# Fitting a nanobody to a TGS domain-containing protein

A surface that mixes charged side chains, aromatic rings and exposed backbone poses a difficult chemical problem. A binder must cover the nonpolar parts while compensating any polar group that it separates from water. The site considered here, on a TGS domain-containing protein from the unclassified Parcubacteria group, presented all of these features to a nanobody. Every structure and outcome below was computed by a structure prediction model, and none was measured experimentally.

Target sequence: MGLVPDSALDVLIKKSYELLGLITFFTTGADETRAWTLKKGMTAPQAGGAIHSDFEKKFIKAEVINWQTLSEAGPPRLGEAGGFSQAKEKGLLRIEGKEYIIQDGDVIVIKHGV

Starting nanobody: QVQLQESGGGSVQPGGSLTLSCAASGYTDSIFAMGWFRQAPGKENEGVAAINLLFGSTTYADSVKGRFTISRDNAKDTVYLRMNSLKPEDTAIYYCASSHDINLFWEDFEYWGQGTQVTVSS

A model of the two together, with the target as the first chain:
């Protein structure tokens, strides 16, 4: 949804993120979804590195979808935390390489080498 | 590569309990998830339980929620499946599996053990 701040605290938090050049991205799986803070302008491998250094070092690709598009893809499968499988089946995921700049609200799954 | 060795299978009466173990060896540095699958006679292979090795979060098939618990021992690269309140329909070959992805999607598990038989009957 569009942001309509409900309090002065919400406005302050948003302004602080803007001043610090920060964005939020998400990782999701069958077990959970986690939010991560990242500097604006960082790449998909750098986002992977926030999760684990191997995800940056051994980066292959990222599967990416905006969180709102994901929520519109349909209900999660039984036993999944999010709708990522449905989005994949509907062809809504973007496959992004190591030069991709992570955008605010991206939901990502990092594929990395062994 | 990665090798997975299951143990702890056997026969038990309905209502009984059993704990399966899976030890990982070989190239284990890139394992970020481990889990259990099962294949009953005449049925397709199905995911049972899995654990995220970075954050400890878990997922379970609906048919086993509240009865089965997956856990791990970091010191031994070992995961366990504690199975309580066993039913005849839990009879299957149970396979340990691992993934280098953290997401616990069943289709992402790529390294598999040889399986251990669990039989639940009177």
């Amino acid at each position: 949804m569009g942001l309509v701040p409900d309090s002065a605290l919400d406005v302050l938090i948003k302004k602080s993120y803007e001043l610090l050049g920060l964005i939020t991205f998400f990782t999701t799986g069958a077990d959970e979804t986690r939010a991560w803070t990242l500097k604006k302008g960082m790449t998909a491998p750098q986002a992977g590195g926030a999760i684990h250094s191997d995800f940056e070092k051994k980066f292959i690709k990222a599967e990416v979808i905006n969180w709102q598009t994901l929520s519109e893809a349909g209900p999660p499968r039984l036993g999944e935390a999010g709708g990522f499988s449905q989005a994949k089946e509907k062809g809504l995921l973007r496959i992004e390489g190591k030069e991709y700049i992570i955008q605010d609200g991206d939901v990502i799954v990092i594929k990395h080498g062994v | 590569q990665v090798q997975l060795q299951e143990s702890g299978g056997g026969s038990v009466q309905p209502g009984g309990s059993l704990t399966l173990s899976c030890a990982a060896s070989g190239y284990t540095d890139s394992i970020f998830a481990m889990g259990w699958f099962r294949q009953a006679p005449g049925k397709e292979n199905e995911g049972v339980a899995a654990i995220n090795l970075l954050f400890g979060s878990t997922t379970y098939a609906d048919s086993v929620k509240g009865r089965f618990t997956i856990s791990r021992d970091n010191a031994k690269d070992t995961v366990y499946l504690r199975m309580n309140s066993l039913k005849p329909e839990d009879t299957a070959i149970y396979y340990c599996a691992s993934s280098h992805d953290i997401n616990l999607f069943w289709e992402d598990f790529e390294y598999w053990g040889q399986g251990t038989q669990v039989t639940v009957s009177s």

Residues are numbered sequentially along each chain, without an antibody numbering scheme. In the starting model, the nanobody's first binding loop, CDR1, lay against target H52, F55, H112 and V114. CDR2 met the target's acidic D31 and E32 and the nearby R34 and W36. CDR3 hydrogen-bonded to the target backbone, touched target F55 and F84, and formed salt bridges with target K111.

Each round was compared with its parent, the best design up to that point. Replacements were carried forward only when the variant became the new parent.

## Round 1: D29E+I102V+F105I

Binder D29 grazed target D54, binder I102 rested against target F55, and binder F105 covered target G29, A30 and F84. Replacing all three was predicted to be very harmful, and the variant could not be placed reliably. Smaller CDR3 side chains may have left gaps, but no single replacement could be blamed.

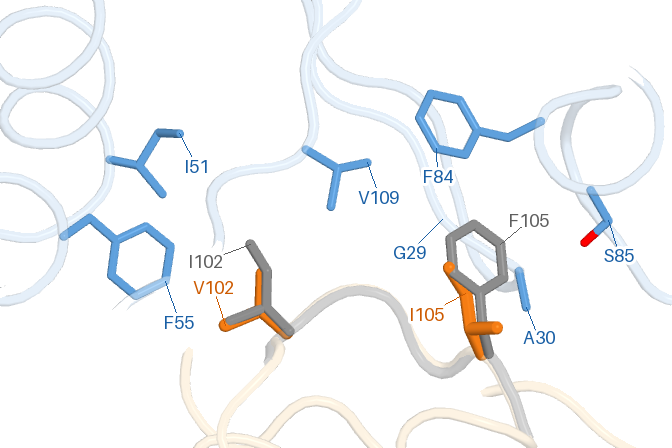
F105I and I102V laid onto the parent's pose, with old side chains in gray, new ones in orange, and target residues including G29, A30, F55 and F84 in blue. Only one of the repeated predictions is pictured each time, with dashes for its possible hydrogen bonds; some don't hold up in repeat predictions, and the text doesn't count them.

## Round 2: F32D

The ring of binder F32, in CDR1, sat among target H52, F55 and H112. Aspartate was strongly disfavored by the calculation, which found no dependable binding arrangement. The replacement probably removed useful ring packing and put a charge where shedding water was costly.

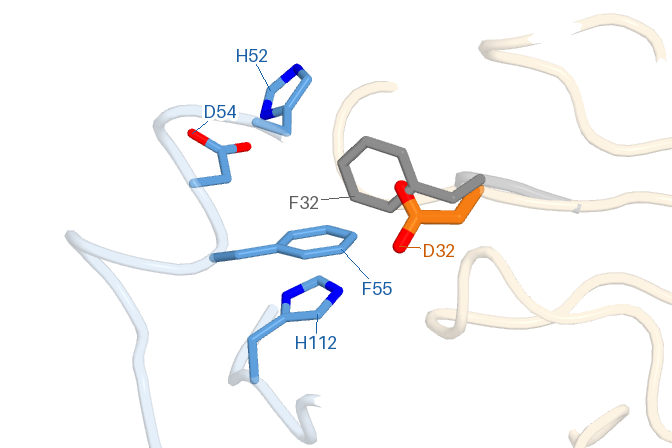
F32D overlaid on the parent's pose beside target H52, D54, F55 and H112.

## Round 3: Y111E

Binder Y111, in CDR3, made only glancing contact with target V114. With glutamate there, predicted affinity rose, and the variant became the parent.

Binder E111 had no persistent target partner, but contacts shifted elsewhere. Binder N52 gained a hydrogen bond to target D31, and binder T59 and N103 gained bonds to the backbone of target A30 and I108, respectively. Binder S57 lost its bond to target E32, while binder N103 and F105 lost contacts with target A30. The benefit therefore seemed indirect, perhaps arising from a change in how the loops settled.

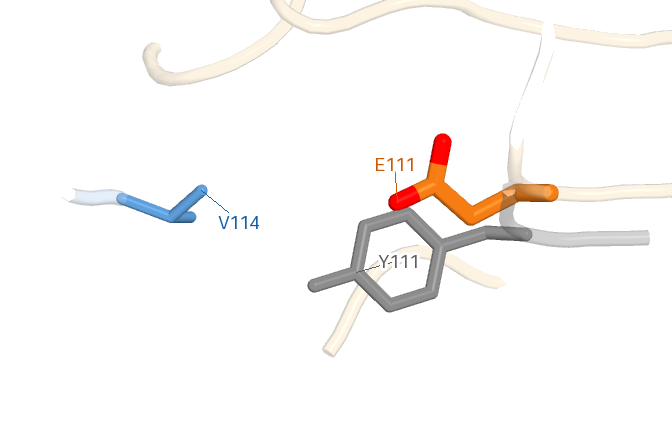
Y111E beside target V114.

## Round 4: D101Y

Binder D101, in CDR3, formed a salt bridge with target K111. Tyrosine was computed to be highly unfavorable, and no reliable complex emerged. In this parent, a neutral ring apparently could not make up for the lost charge pair.

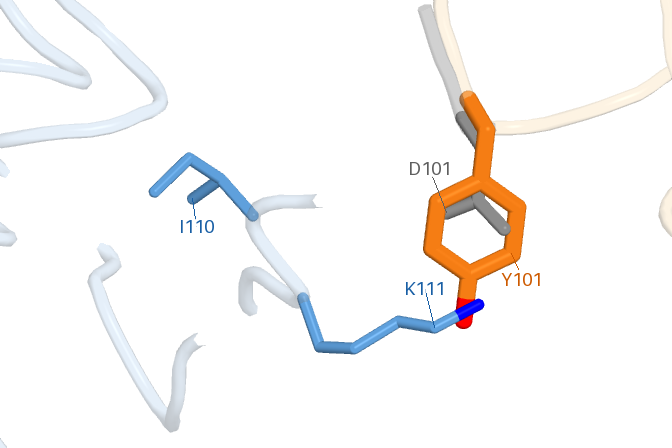
D101Y superimposed on the parent's pose near target I110 and K111.

## Round 5: F55Y

Binder F55, in CDR2, leaned on target R34 and W36. Adding a hydroxyl to its ring was predicted to be harmful.

The tyrosine kept both partners, but binder N52 and S57 lost their hydrogen bonds to target D31, and binder E107 came close to the like charge of target E80. Bonds returned between binder S57 and target E32, and between the backbones of binder N103 and target A30. In this parent, the exchange appeared to cost more than it gave.

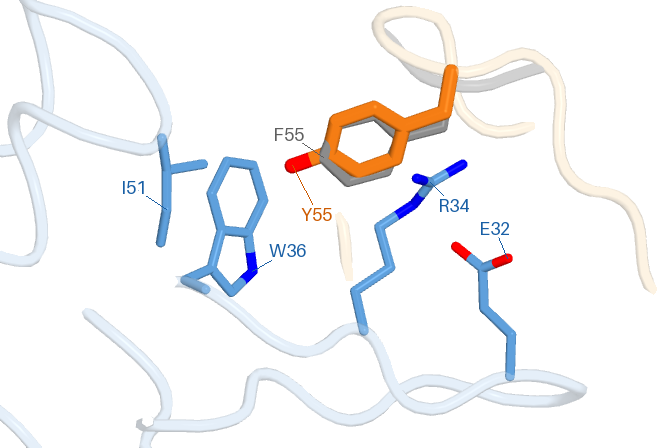
F55Y with target E32, R34, W36 and I51.

## Round 6: E107Q

Binder E107, in CDR3, only brushed target S85. Exchanging its carboxylate for a neutral amide was expected to hurt badly, and the nanobody's position became uncertain. So light a contact did not explain so large an effect.

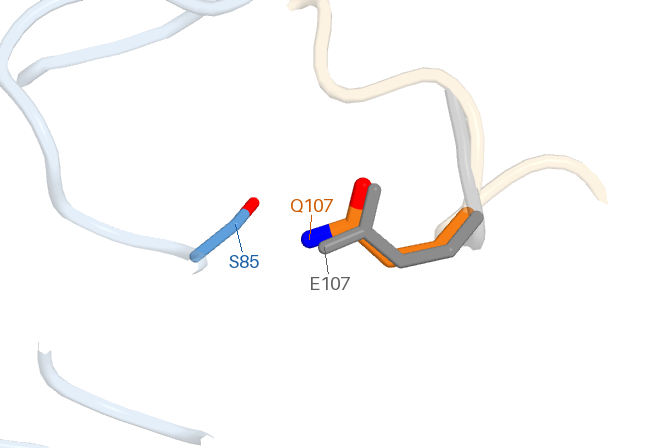
E107Q laid onto the parent's pose next to target S85.

## Round 7: S57Y

Binder S57, in CDR2, hydrogen-bonded to target D31 and fitted against both D31 and E32. Predicted affinity fell sharply with tyrosine, and the model settled on no clear complex. The large ring probably could not fit where serine had held a hydroxyl close to the backbone.

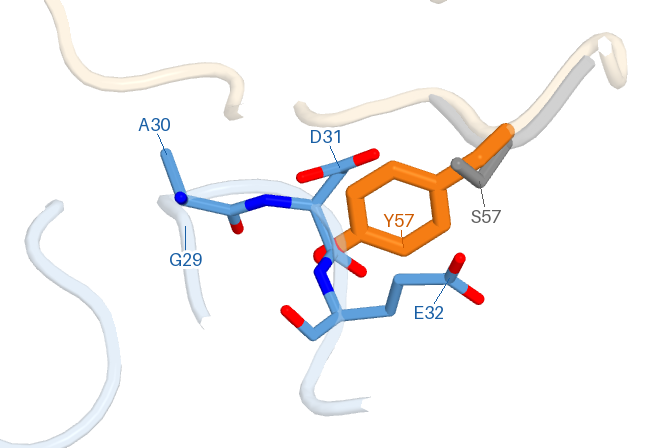
S57Y overlaid on the parent's pose with target G29, A30, D31 and E32.

## Round 8: F55Y+S57Y+D101E

In the parent, binder F55 touched target R34 and W36, binder S57 bonded to target D31, and binder D101 paired with target K111. The combination was strongly disfavored by the calculation and yielded no trustworthy pose. Glutamate preserved the negative charge but lengthened the side chain. Its effect could not be separated from those of the tyrosines, each already disfavored alone.

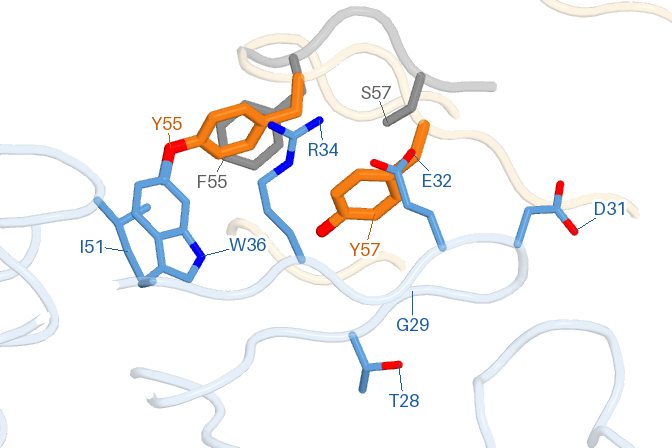
F55Y and S57Y among target residues including D31, E32, R34 and W36.

## Round 9: S30D+N52F+F55L

Binder S30, in CDR1, skimmed target V114. In CDR2, binder N52 bonded to target D31 and binder F55 lay against target R34 and W36. Together, the replacements were predicted to be very harmful, leaving the binding geometry unresolved. Losing a hydrogen-bonding amide at one position and a flat ring at another could both have contributed.

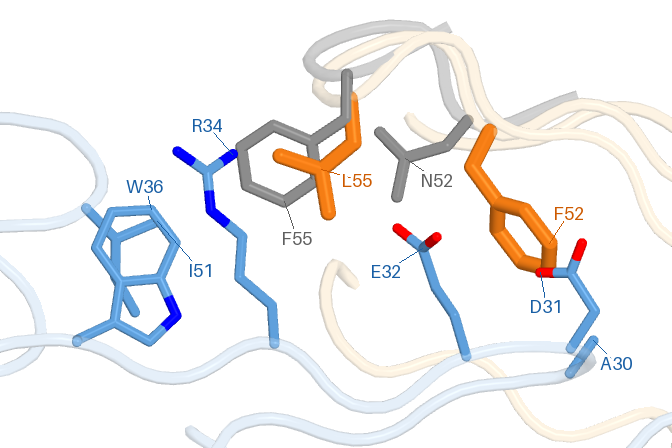
F55L and N52F near target residues including D31, E32, R34 and W36.

## Round 10: F55Y+D101Y+E110I

Binder F55 contacted target R34 and W36, binder D101 formed its salt bridge with target K111, and binder E110, in CDR3, had no lasting target contact. This combination was computed to be favorable and became the parent.

Binder Y55 now reached target E32 as well as R34 and W36, and binder Y101 lay against target K111 and H112. Binder I110 still had no steady partner. Contacts were lost between binder F32 and target H112, and between binder L54 and target H52.

Each tyrosine had been disfavored alone in the same parent, so the effects were not additive. E110I may have altered how CDR3 sat, or the tyrosines may have accommodated each other. No variant distinguished these possibilities.

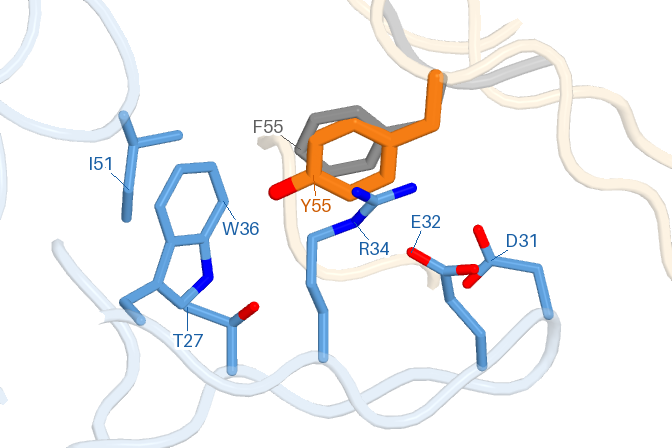
F55Y with target residues including D31, E32, R34 and W36.

## Round 11: Y55L

Binder Y55 spanned target E32, R34 and W36. Leucine was expected to hurt greatly, and no well-defined complex was obtained. Although hydrophobic, leucine lacks the flat face that can lie along arginine and tryptophan, which may be why it could not substitute.

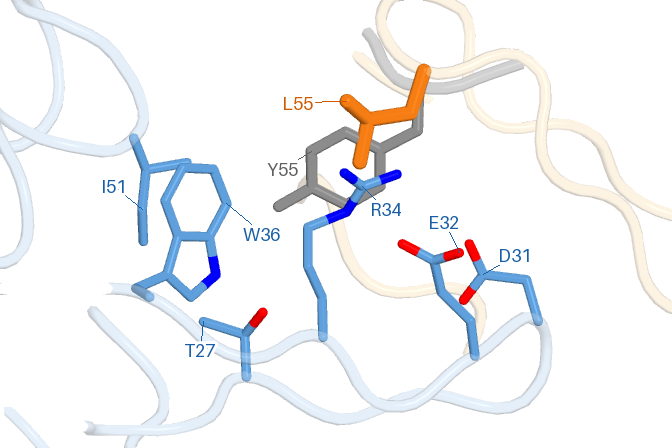
Y55L superimposed on the parent's pose near target residues including E32, R34 and W36.

## Round 12: T59I+Y101F+N103K

Binder T59, in CDR2, bonded to the backbone of target A30, and binder Y101 touched target K111 and H112. Binder N103 bonded to the backbone of target T28 and I108 while resting on target V109. Predicted affinity fell steeply with the three replacements, and the variant had no reliable placement. Isoleucine lacks threonine's hydroxyl and lysine cannot reproduce an amide's bonding pattern, so lost bonds to the target backbone were a plausible, though unisolated, cause.

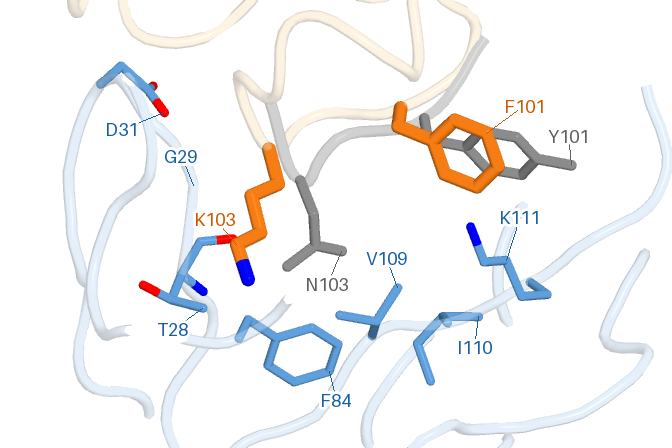
N103K and Y101F laid onto the parent's pose with target residues including T28, V109 and K111.

## Round 13: I102V

Binder I102 nestled against I51 and F55, in a helical part of the target. Shortening it by one carbon was predicted to be helpful, and the variant became the parent.

Valine kept the contact with target F55 and gave up the one with I51. The smaller side chain may have eased crowding, although the contacts alone did not explain the gain. The same replacement had been part of round 1, a reminder that a disfavored combination need not condemn each member.

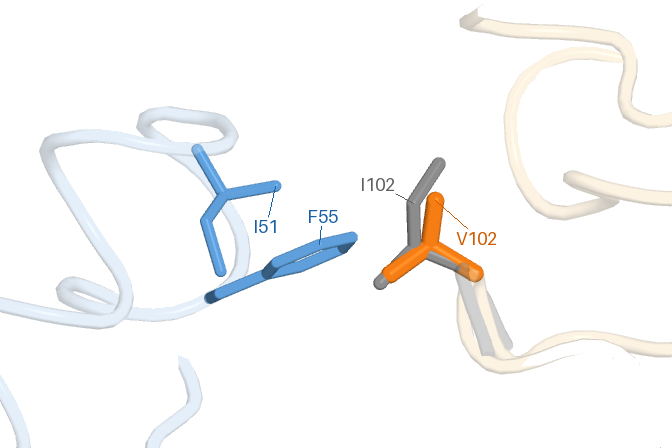
I102V beside target I51 and F55.

## Round 14: S57N

Binder S57 still bonded to target D31 and touched target E32. Asparagine was computed to be highly unfavorable, with no dependable pose. Like tyrosine, it can donate a hydrogen bond but is larger than serine, suggesting that size and geometry constrained this position.

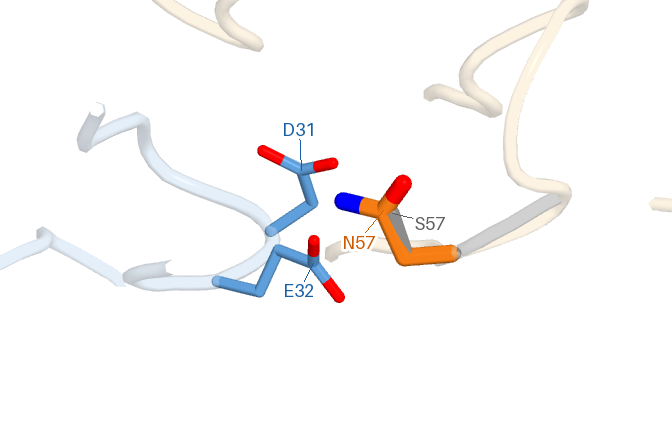
S57N overlaid on the parent's pose beside target D31 and E32.

## Round 15: D108R

Binder D108, in CDR3, supplied the remaining salt bridge to target K111. Reversing its charge was strongly disfavored by the calculation, which could no longer position the nanobody with confidence. Arginine probably turned attraction to the lysine into repulsion while also adding bulk.

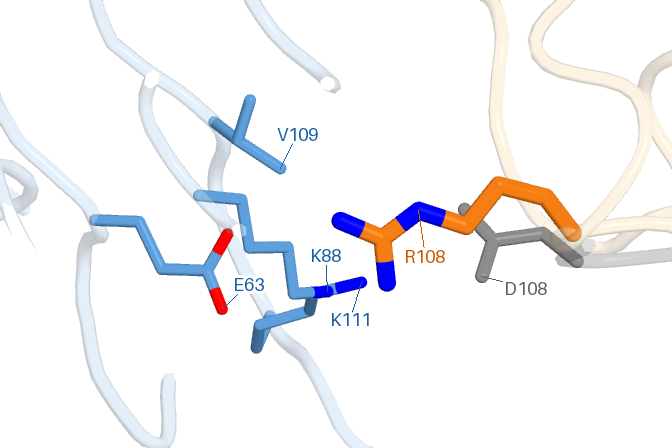
D108R superimposed on the parent's pose with target E63, K88, V109 and K111.

## Round 16: Y101D

Binder Y101 lay against target K111 and H112, and this replacement restored the starting aspartate. The reversal was predicted to be very harmful.

The salt bridge to target K111 returned, as did the contact of binder F32 with target H112, and binder K65 paired with target D31. However, binder N52 lost its bond to target D31, binder S57 switched its bond from target D31 to E32, and binder Y55 lost touch with target E32. Read alongside round 4, this suggested that the preferred residue at binder position 101 depended on the rest of the nanobody.

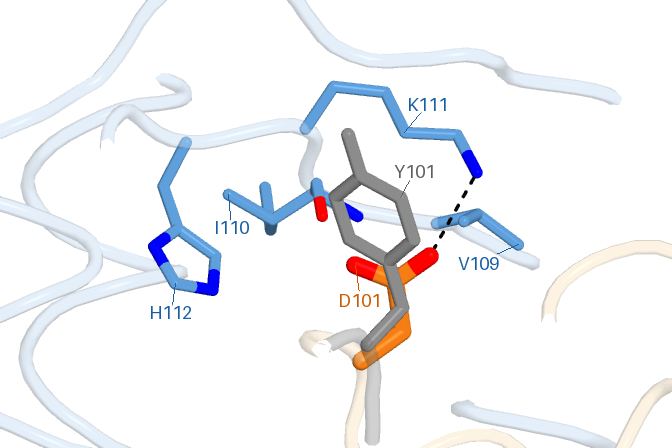
Y101D with target V109, I110, K111 and H112.

## Round 17: S30G+Y101L+L104M

Binder S30 lightly touched target V114, and binder Y101 contacted target K111 and H112. Binder L104, in CDR3, rested against target D31 and shared a backbone hydrogen bond with target A30. Predicted affinity fell sharply when all three were replaced.

Binder L101 and M104 retained their predecessors' partners, while binder G30 had no stable contact. These small differences did not account for the result. Poorer shape matching or added flexibility from glycine remained possible explanations.

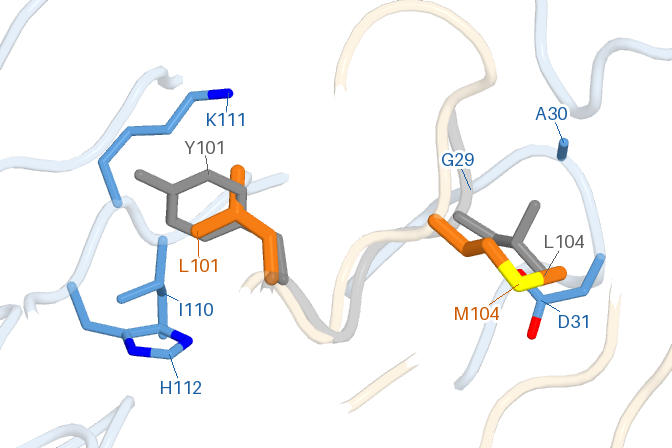
Y101L and L104M near target residues including A30, D31, K111 and H112.

## Round 18: L104R

Binder L104 met target A30 through its backbone and target D31 through its side chain. Arginine was expected to hurt severely, and no convincing complex was found. An opposite charge was available on target D31, but a long, charged side chain may have disturbed the bonds that this aspartate already made with binder N52 and S57.

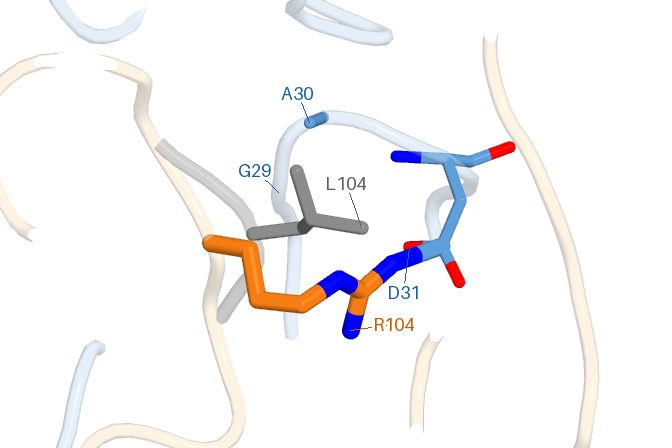
L104R laid onto the parent's pose beside target G29, A30 and D31.

## The resulting design: F55Y+D101Y+I102V+E110I+Y111E

The best design overall came from round 13 and included the replacements from rounds 3 and 10. It was computed to be far more favorable than the starting nanobody, and its interface was modelled with confidence.

Final nanobody: QVQLQESGGGSVQPGGSLTLSCAASGYTDSIFAMGWFRQAPGKENEGVAAINLLYGSTTYADSVKGRFTISRDNAKDTVYLRMNSLKPEDTAIYYCASSHYVNLFWEDFIEWGQGTQVTVSS

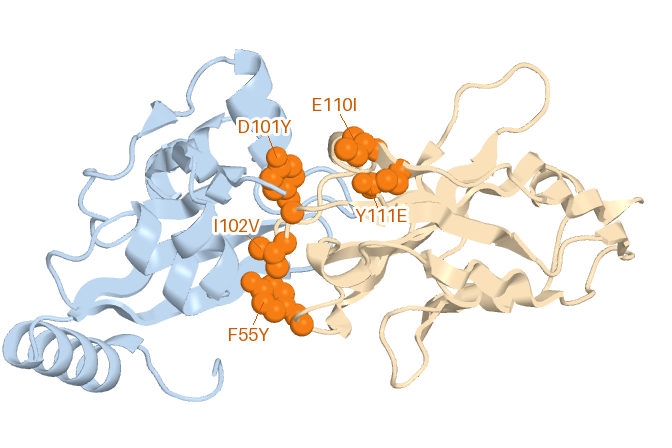
The whole final complex, with the target in pale blue, the binder in pale orange, and side chains that differ from the start as orange spheres.

## What the predictions favored

Around target T28 to E32, the predictions favored compact polar side chains. Binder N52 and S57 bonded to target D31, while binder T59 and N103 engaged the target backbone. Of these, only S57 was replaced alone, and both larger substitutes were strongly disfavored. Beside them, leucine was preferred to arginine at binder position 104.

On the broader surfaces, the favored design used aromatic rings: binder F32 against target H52 and F55, binder Y55 against target R34 and W36, and binder F105 against target F84 and V109. A small hydrophobic valine was preferred at binder position 102, next to target F55.

At target K111, the calculation favored an acidic binder D108 together with a tyrosine at binder position 101. That tyrosine was favored only in designs that also carried Y55 and I110, so the three are best treated as a set. Binder E107 and E111 were also preferred, despite having little or no direct contact.

The changes to avoid, according to the predictions, were stripping the ring from binder position 32 or 55, enlarging binder S57, neutralizing binder E107, and placing arginine at binder position 104 or 108.